What does a binder do with a phenylalanine ring that sits exposed on a protein's surface? That residue is the most distinctive feature of this site on ATG12B, a ubiquitin-like protein of the plant autophagy machinery. The binder is a nanobody, a single antibody domain that makes contact mainly through its three loops, CDR1 to CDR3.

Target, ATG12B: MATESPNSVQKIVVHLRATGGAPILKQSKFKVSGSDKFANVIDFLRRQLHSDSLFVYVNSAFSPNPDESVIDLYNNFGFDGKLVVNYACSMAWG
Binder, starting design: DVQLQASGGGSVQAGGSLRLSCVASQNLDSFSGLGWYRQVPGSQRERVALIYKGRTFYAGSVEGRFTISRDNAKNSIYLQMNNLKPEDSAVYYCRAVRGRPYWGQGTQVTVSS

A model of the two together, with the target as the first chain:
Amino acid sequence: MATESPNSVQKIVVHLRATGGAPILKQSKFKVSGSDKFANVIDFLRRQLHSDSLFVYVNSAFSPNPDESVIDLYNNFGFDGKLVVNYACSMAWG
Amino acid sequence: DVQLQASGGGSVQAGGSLRLSCVASQNLDSFSGLGWYRQVPGSQRERVALIYKGRTFYAGSVEGRFTISRDNAKNSIYLQMNNLKPEDSAVYYCRAVRGRPYWGQGTQVTVSS
């Protein structure tokens, strides 16, 4: 097997969806590196929303660990080239 | 080198049960996700059940009827399928994720009414 794996990183399309009355972003789809940690998506949302109160989840109610890689989440929960990530600025219930 | 061998498919009447098995060539803890998918002709493969880092996820159409489980000592994952319906007929594939997905060969499940 000659040169099958160049030193390029797979990009993942992340589709950010507002829930729970959170502000809707102007641009909801972004490419991120698959090698990025999920924390990078969380940090991006925090900067865009200017909020310390942020909940981020996939597959309706699963909040991934911030240390998980985006490529791993995509491979397990993604569909059609993208990973849907929901966000809210407050929990619906306590 | 990851190899997955699935078995346990077959024909059964509606209301019956089947148990699918999948043996991995490597320790199950090396994978971030372990699951079962199914495909009918003309459709994309759909996720039926997934174990991801200790949590389980099911397609809505099978929830309450199917149970995914694992046995680390046997490097095996299972799908217990109860109360089978004709719409459950498909080729079932086991799948394991480590950096990318790896697929087993399909096993046919046929449910007659």

No laboratory affinity measurement supports anything below: structures and outcomes alike are computed predictions. Residues are numbered sequentially along each chain as shown, not by an antibody scheme.

The exposed ring is the target's F62. Near it lie a second ring, F77, the acidic E68 and D72, and a polar patch of N59, N75 and N76. In the starting model, the binder's CDR2 covers the two rings and E68, CDR3 runs along N75 and N76, and S32 in CDR1 reaches D72 and N76. Each step below changes the template, meaning the best design so far.

## Step 1: K53P, R55K, G99L

Q: In CDR2, K53 forms a salt bridge with the target's E68, and R55 lies against F62. In CDR3, the backbone of G99 hydrogen-bonds to N75. Tell me whether the K53P, R55K, G99L variant gains or loses predicted affinity for the target.

A: It loses affinity, by a large margin in the prediction, and the template stays as it was. The model finds no arrangement it trusts for the three new residues. One likely contributor is K53P, since proline has no charge to offer E68, but the three changes came together and can't be judged separately.

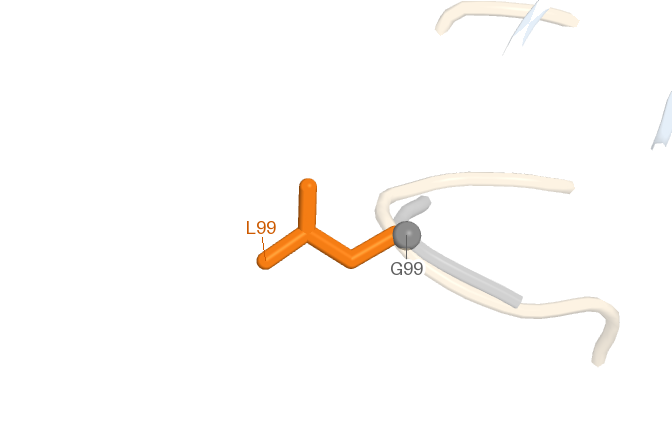
Close-up of G99L laid onto the earlier design's pose, old side chain gray and new one orange; no target residue, which would be blue, is close enough to be drawn. Here and below, any dashes link polar atoms that lie close in one sampled model; the text goes by what most predictions agree on, which may be fewer bonds.

## Step 2: F57D

Q: F57, in CDR2, rests against both target rings, F62 and F77. Would F57D be a step backward for this binder, as modelled?

A: No, more like standing still: the predicted binding is about the same, and the template keeps F57. D57 leaves the rings and hydrogen-bonds to N59 instead. Nearby, R55 gains a hydrogen bond to the backbone of S63, while S32 loses its bond to D72 and R47 loses its bonds to N59 and the backbone of N76. Probably a polar contact has replaced a greasy one at no net gain.

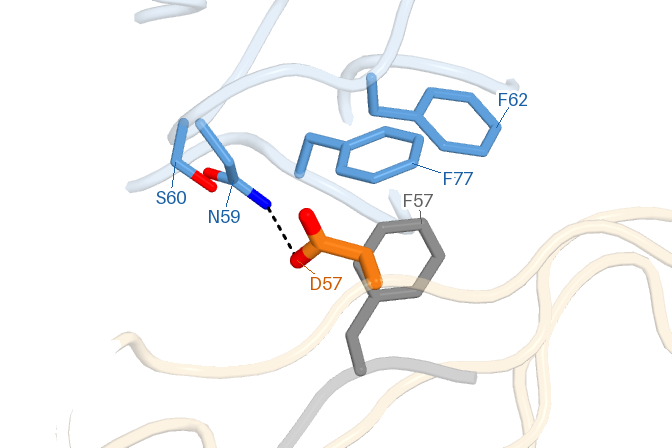
Close-up of F57D beside the target's N59, S60, F62 and F77.

## Step 3: S32N, Y52F, F57D

Q: F57D returns with company. S32 hydrogen-bonds to D72 and N76. Y52 in CDR2 lies across F62, E68, L73, N76 and F77, and its side chain also hydrogen-bonds to E68. F57 still rests on the two rings. Is the predicted binding lower or higher after S32N, Y52F, F57D?

A: Higher, and the trio becomes the new template. N32 keeps both hydrogen bonds. F52 covers the same five residues but gives up the bond to E68. D57 bonds to N59 and touches F77. R95 now also reaches the backbone of N76. F57D alone made little difference on the starting design, so the gain probably needs S32N, Y52F or the combination; which of these matters isn't isolated.

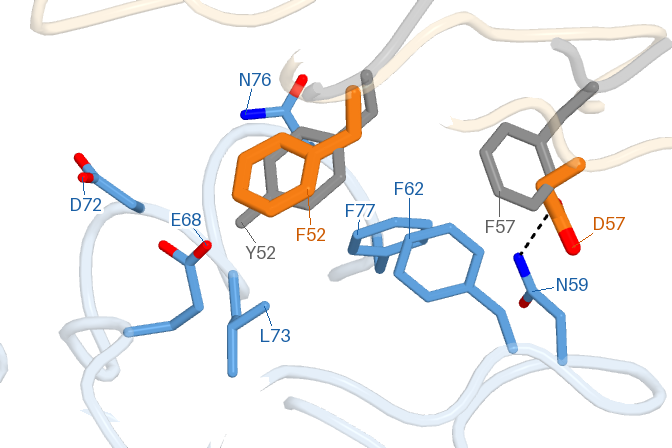
Close-up of Y52F and F57D with the target's N59, F62, E68, D72, L73, N76 and F77.

## Step 4: G99N

Q: G99's contribution is a hydrogen bond from its backbone to N75. If it isn't too much trouble, could you let me know whether G99N is likely to hurt the modelled interaction with the target?

A: No, it should actually help, and G99N joins the template. N99 makes the same backbone bond as the glycine did, and its side chain adds no listed contact. Elsewhere, R55 gains a hydrogen bond to N65, and Q44 loses a contact with F79. The contacts at position 99 itself don't explain the gain.

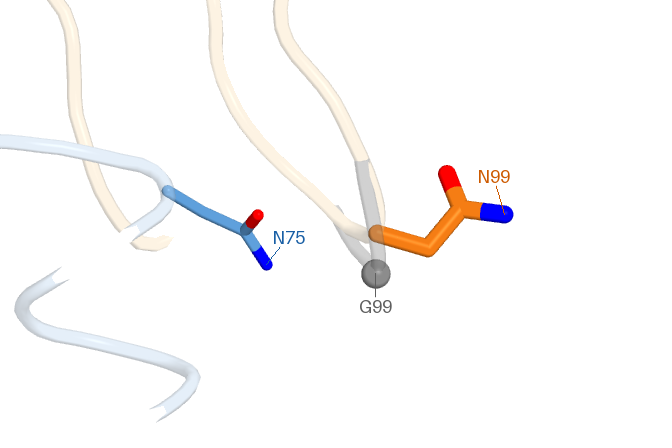
Close-up of G99N beside the target's N75.

## Step 5: L34H, L50I, K53N

Q: L34, in CDR1, has no lasting contact with the target. L50, in CDR2, rests against F77. K53 now forms salt bridges with both E68 and D72. Tell me whether the L34H, L50I, K53N variant gains or loses predicted affinity.

A: It gains affinity in the prediction, and all three changes enter the template. I50 still rests against F77, H34 only grazes N76, and N53 swaps its salt bridges for a hydrogen bond to E68. R55 now forms a salt bridge with E68, which may make up for the lysine's lost charge. The three changes can't be ranked against one another.

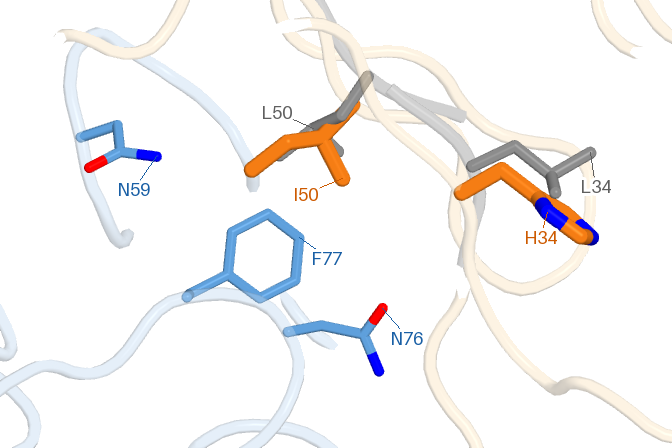
Close-up of L50I and L34H with the target's N59, N76 and F77.

## Step 6: I50S

Q: I50 lies against F77, one greasy side chain on another. Would I50S be a step backward, as predicted?

A: Yes, predicted binding worsens by a large margin, and the template keeps I50. S50 makes no lasting contact with the target. This change stands alone, so the inference is fairly direct: serine is too small and too polar to replace isoleucine against the ring.

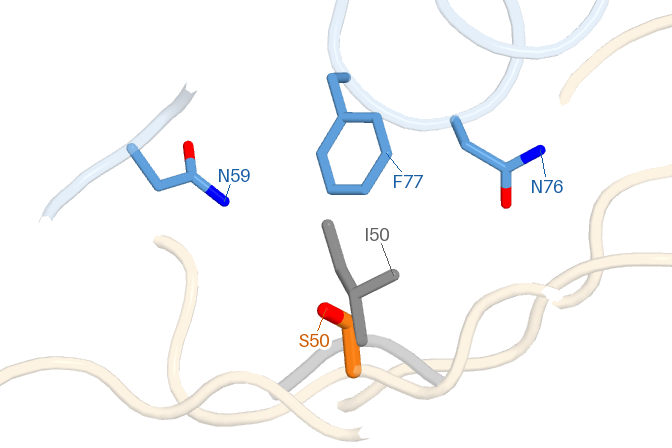
Close-up of I50S beside the target's N59, N76 and F77.

## Step 7: N32Y, I50E, R100Q

Q: N32 hydrogen-bonds to D72 and N76, I50 rests on F77, and R100 in CDR3 makes only slight contact with N75. Is the predicted binding lower or higher after N32Y, I50E, R100Q?

A: Lower, and by a lot, so the template is unchanged. The model can't place any of the three new residues with confidence. A charged glutamate is a likely poor partner for F77, though the other two changes may share the blame.

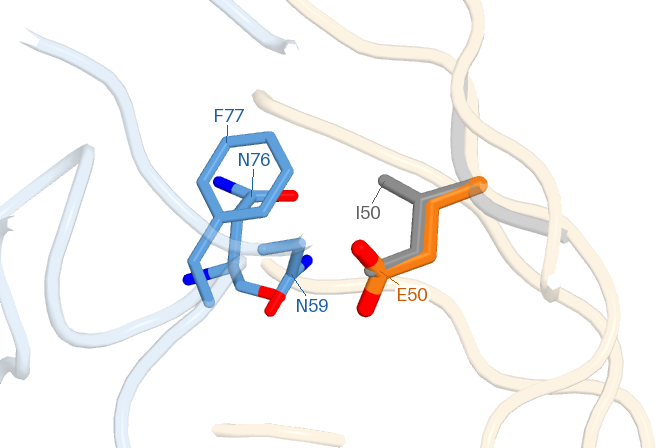
Close-up of I50E laid onto the earlier design's pose, with the target's N59, N76 and F77.

## Step 8: I50T, Y58N, V97I

Q: I50 rests on F77, Y58 in CDR2 brushes S60, and V97 in CDR3 lies against N75 and N76. Could you let me know whether I50T, Y58N, V97I is likely to hurt the modelled interaction?

A: Yes, it likely hurts it, and badly; the template stands. I97 keeps its neighbors N75 and N76, but T50 and N58 hold no lasting contact, and R47 comes away from N59. The lost greasy contact with F77 is a plausible cause, as it was with serine, but this trio doesn't prove it.

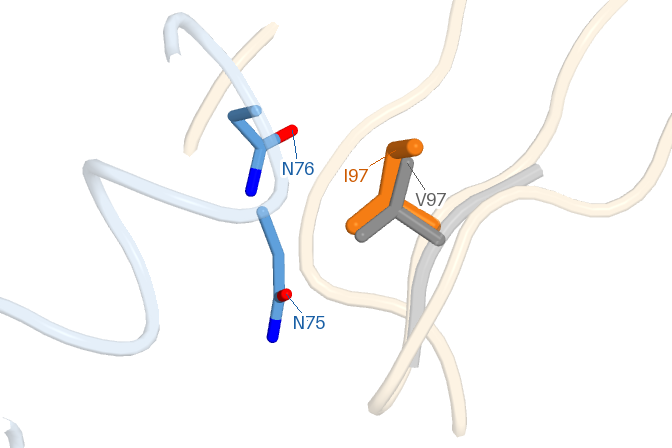
Close-up of V97I beside the target's N75 and N76.

## Step 9: R95M

Q: The side chain of R95, in CDR3, hydrogen-bonds to the backbone of N75 and N76. Tell me whether the R95M variant gains or loses predicted affinity.

A: It loses a great deal in the prediction, and R95 stays in the template. The model offers no trustworthy placement for M95. Methionine is uncharged and can't supply the arginine's hydrogen bonds, which probably accounts for the loss.

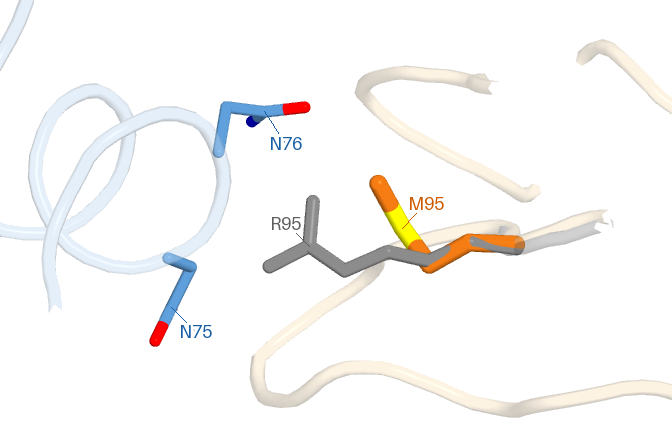
Close-up of R95M laid onto the earlier design's pose, with the target's N75 and N76.

## Step 10: D57R

Q: D57 in the template hydrogen-bonds to N59 and also lies against N59, F62 and F77. Would D57R be a step backward, by prediction?

A: Yes, predicted binding worsens by a large margin, and D57 remains. R57 touches only F62. N32 gains a contact with D72, but R47 loses its contact with N59. The likely reason is the lost hydrogen bond to N59, along with most of the surrounding contact.

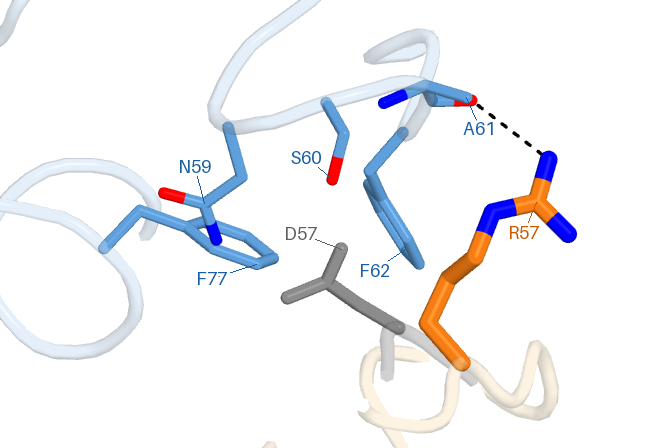
Close-up of D57R with the target's N59, S60, A61, F62 and F77.

## Step 11: I50L, F52A, D57Y

Q: I50 rests on F77. F52 covers F62, E68, D72, L73, N76 and F77. D57 bonds to N59 and touches both rings. Is the predicted binding lower or higher after I50L, F52A, D57Y?

A: Lower, by a wide margin, with nothing carried forward. None of the three new residues gets a reliable position in the model. F52A removes the ring with the broadest reach in the interface, a likely contributor, but the changes aren't separated.

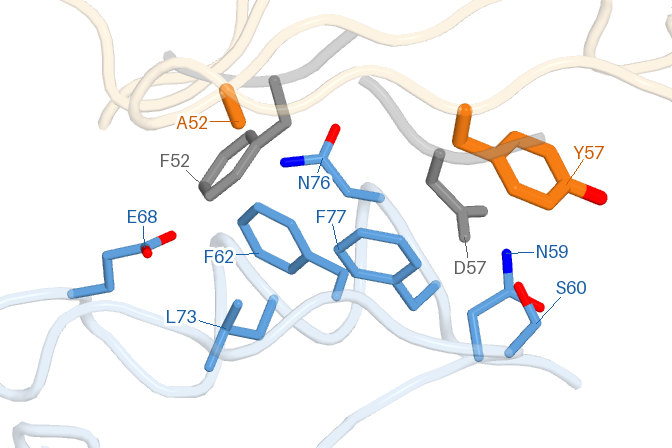
Close-up of F52A and D57Y with the target's N59, S60, F62, E68, L73, N76 and F77.

## Step 12: N32H, I50Y, R55T

Q: N32 bonds to D72 and N76, and I50 rests on F77. R55 does several jobs: it lies against F62, hydrogen-bonds to N65 and to the backbone of S63, and forms a salt bridge with E68. Is N32H, I50Y, R55T likely to hurt the modelled interaction?

A: Yes, it likely hurts it severely, and the template is kept. The predicted pose is too uncertain to read new contacts from. Threonine is short and uncharged, so it can't form R55's salt bridge, but the damage can't be assigned to one change.

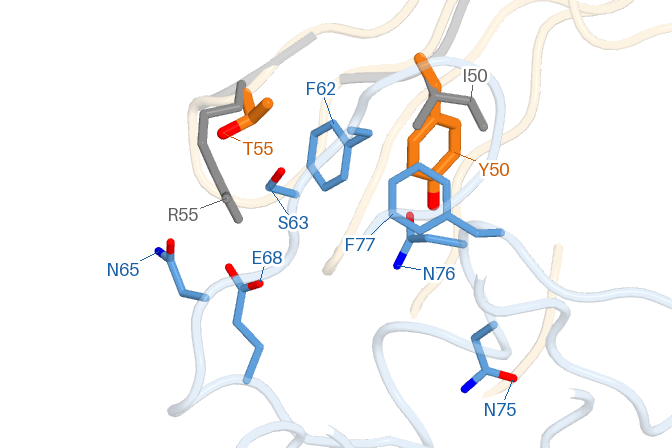
Close-up of R55T and I50Y laid onto the earlier design's pose, with the target's F62, S63, N65, E68, N75, N76 and F77.

## Step 13: F52H, R55Y, R98S

Q: F52 spans both rings and the helix residues around F77, R55 holds E68, N65, S63 and F62, and R98 in CDR3 lightly touches N75. Tell me whether the F52H, R55Y, R98S variant gains or loses predicted affinity.

A: It loses affinity, again by a large predicted margin, and the template holds. The model commits to no placement for the new residues. Tyrosine keeps an aromatic ring at position 55 but lacks the positive charge that pairs with E68, which may be part of the loss.

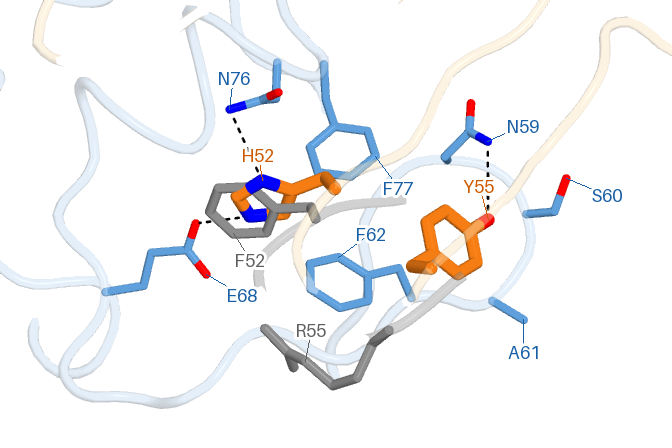
Close-up of F52H and R55Y with the target's N59, S60, A61, F62, E68, N76 and F77.

## Step 14: F52R, V97F, R98Y

Q: F52 has its broad contact with F62, F77 and their neighbors, V97 lies against N75 and N76, and R98 touches N75 lightly. Would F52R, V97F, R98Y be a step backward in the prediction?

A: Yes, predicted binding worsens greatly, and none of the changes is kept. No dependable pose emerges. F52R puts a charge where a greasy ring met two others, a plausible problem, though V97F and R98Y may contribute.

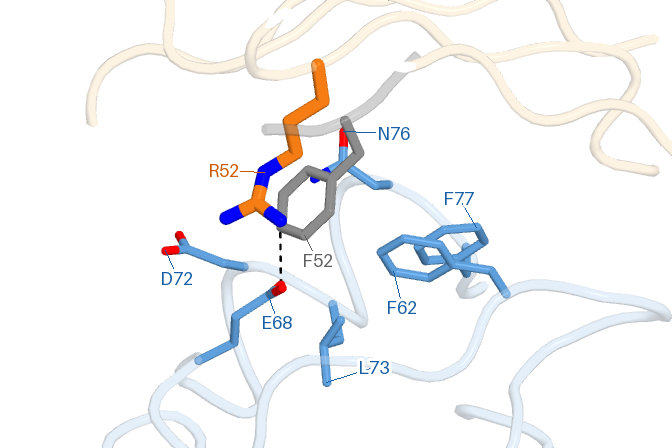
Close-up of F52R with the target's F62, E68, D72, L73, N76 and F77.

## Step 15: F52Y, D57F, N99G

Q: Here three positions return to their starting residues. F52 covers the rings and their neighbors, D57 bonds to N59 and touches both rings, and N99 makes its backbone bond to N75. Is the predicted binding lower or higher after F52Y, D57F, N99G?

A: Lower, and far lower, so the template keeps F52, D57 and N99. Yet the new contacts look respectable: Y52 bonds to E68 again, F57 rests on F62 and F77, and G99 keeps the backbone bond. R47 trades N59 for F77 and the backbone of N76, and R55 loses its bond to S63. The contacts don't account for so large a drop.

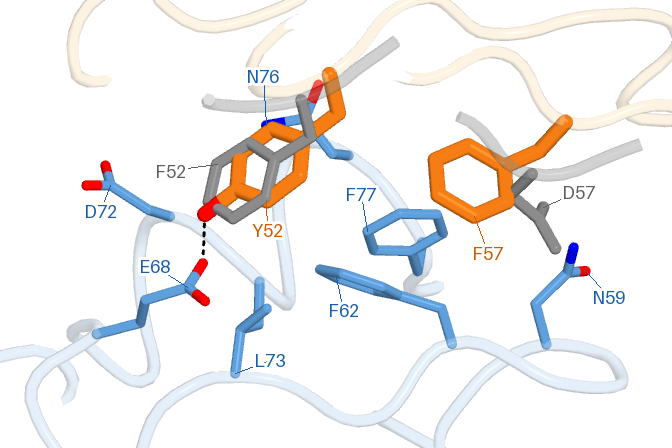
Close-up of F52Y and D57F with the target's N59, F62, E68, D72, L73, N76 and F77.

## Step 16: R55Y, D57G, V97L

Q: R55 has its salt bridge with E68 and its bonds to N65 and S63, D57 has its bond to N59, and V97 lies against N75 and N76. Is R55Y, D57G, V97L likely to hurt the modelled interaction?

A: Yes, it likely hurts it, by a large margin, and the template is untouched. The new residues have no reliable modelled positions. Glycine has no side chain with which to bond to N59, and tyrosine can't replace arginine's charge; either could matter here.

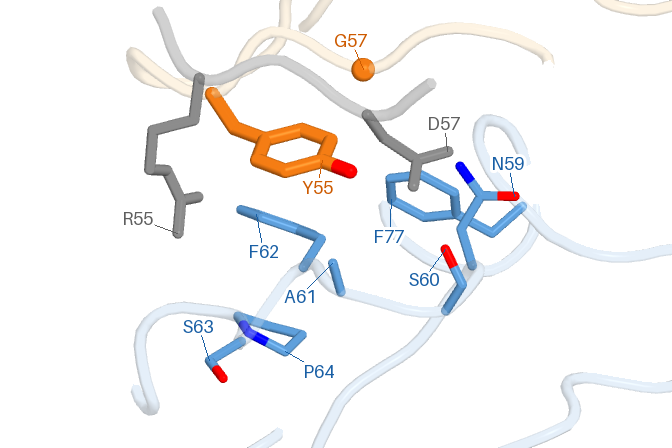
Close-up of R55Y and D57G with the target's N59, S60, A61, F62, S63, P64 and F77.

## Step 17: T56L, D57L, Y58N

Q: Three neighbors in CDR2 change. T56 grazes F62, D57 bonds to N59 and touches both rings, and Y58 grazes S60. Tell me whether the T56L, D57L, Y58N variant gains or loses predicted affinity.

A: It loses affinity heavily in the prediction, and the template stays. L57 only skims N59, F62 and F77, L56 and N58 have no lasting contact, and R47 leaves N59. Leucine can't hydrogen-bond to N59 through its side chain, a likely part of the cost.

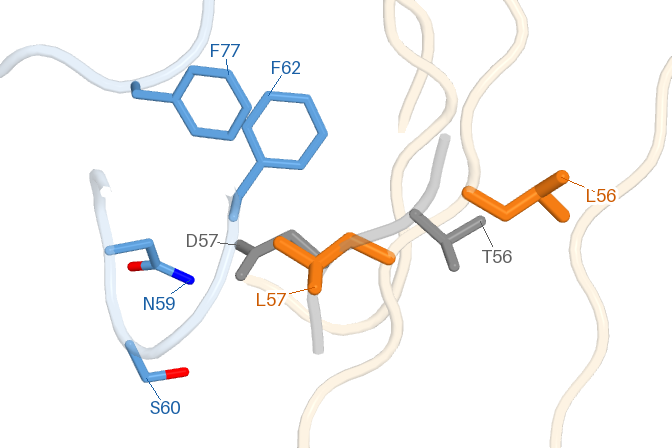
Close-up of D57L and T56L with the target's N59, S60, F62 and F77.

## Step 18: R95H

Q: R95's side chain still bonds to the backbone of N75 and N76. Histidine is also polar, but shorter. Would R95H be a step backward, as modelled?

A: Yes, predicted binding worsens by a large margin, and R95 is kept. H95 makes only passing contact with N75 and N76 and forms neither hydrogen bond, while P101 moves against N75. The lost bonds are the likely reason, which also fits the methionine result.

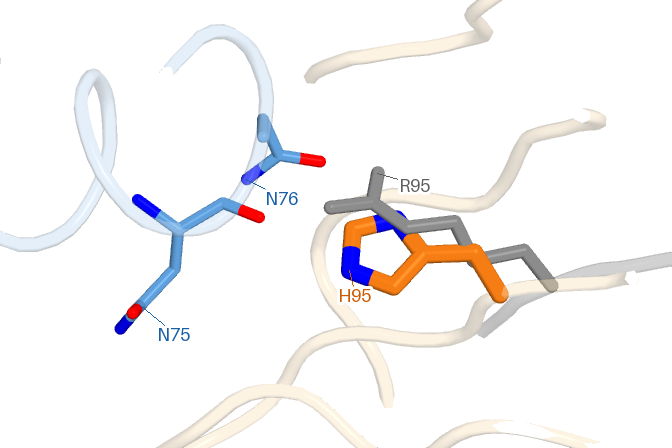
Close-up of R95H beside the target's N75 and N76.

## Step 19: D57F

Q: D57F now comes alone, giving up the bond to N59 and the contacts with N59, F62 and F77. Is the predicted binding lower or higher?

A: Lower, by a large margin, so D57 stays. F57 settles against N59 and A61 rather than the two rings, and R47 moves to F77 and the backbone of F77 and G78. Losing the bond to N59 probably hurts. But phenylalanine and aspartate were predicted to be about equal in the starting design, so the value of D57 seems to depend on the residues around it.

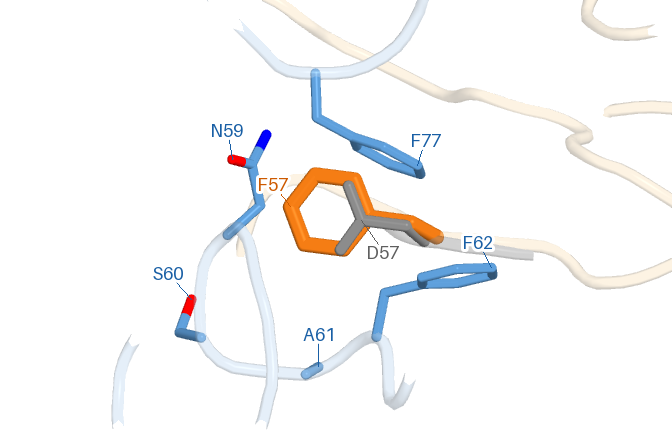
Close-up of D57F with the target's N59, S60, A61, F62 and F77.

## The best design

The overall best is the template set at step 5. It differs from the start by S32N, L34H, L50I, Y52F, K53N, F57D and G99N, and its predicted binding is far better than the starting design's.

Best design: DVQLQASGGGSVQAGGSLRLSCVASQNLDSFNGHGWYRQVPGSQRERVAIIFNGRTDYAGSVEGRFTISRDNAKNSIYLQMNNLKPEDSAVYYCRAVRNRPYWGQGTQVTVSS

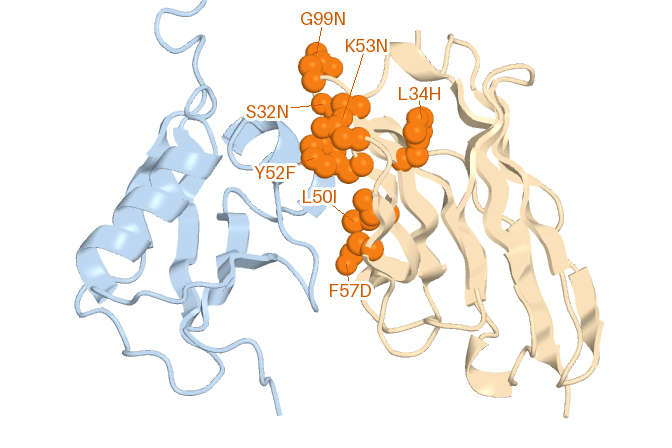
The whole final complex, target pale blue and binder pale orange, with the side chains that differ from the start as orange spheres.

## What this target wants from a binder

The predictions favor a CDR2 that meets the two exposed rings with greasy side chains and surrounds them with polar ones. Position 50 needs a greasy residue against F77. Serine alone costs a great deal, and threonine and glutamate fail in company. Position 52 favors an aromatic ring across F62 and F77: phenylalanine sits in the best design, while alanine, histidine and arginine appear only in losing groups, as does a return to tyrosine.

Position 57 favors aspartate bonded to N59, at least in the improved design, where arginine and phenylalanine each fail alone. Position 55 favors arginine, which can meet E68, N65, S63 and F62 together; lysine, threonine and tyrosine all fail there, though always alongside other changes. At position 53, asparagine bonded to E68 is in the best design, but its own share of the gain is unknown.

In CDR3, R95 is the clearest requirement: its side chain holds the backbone of N75 and N76, and neither methionine nor histidine replaces it. N99 is predicted to help for reasons the contacts don't show. V97 has no proven substitute, since isoleucine, phenylalanine and leucine were tried only in losing groups. In CDR1, N32 suits D72 and N76, with the same caution about credit.

What to avoid, on these predictions, is a small polar residue facing F77, the loss of arginine beside N75 and N76, and the loss of aspartate beside N59 once the rest of the interface is built around it.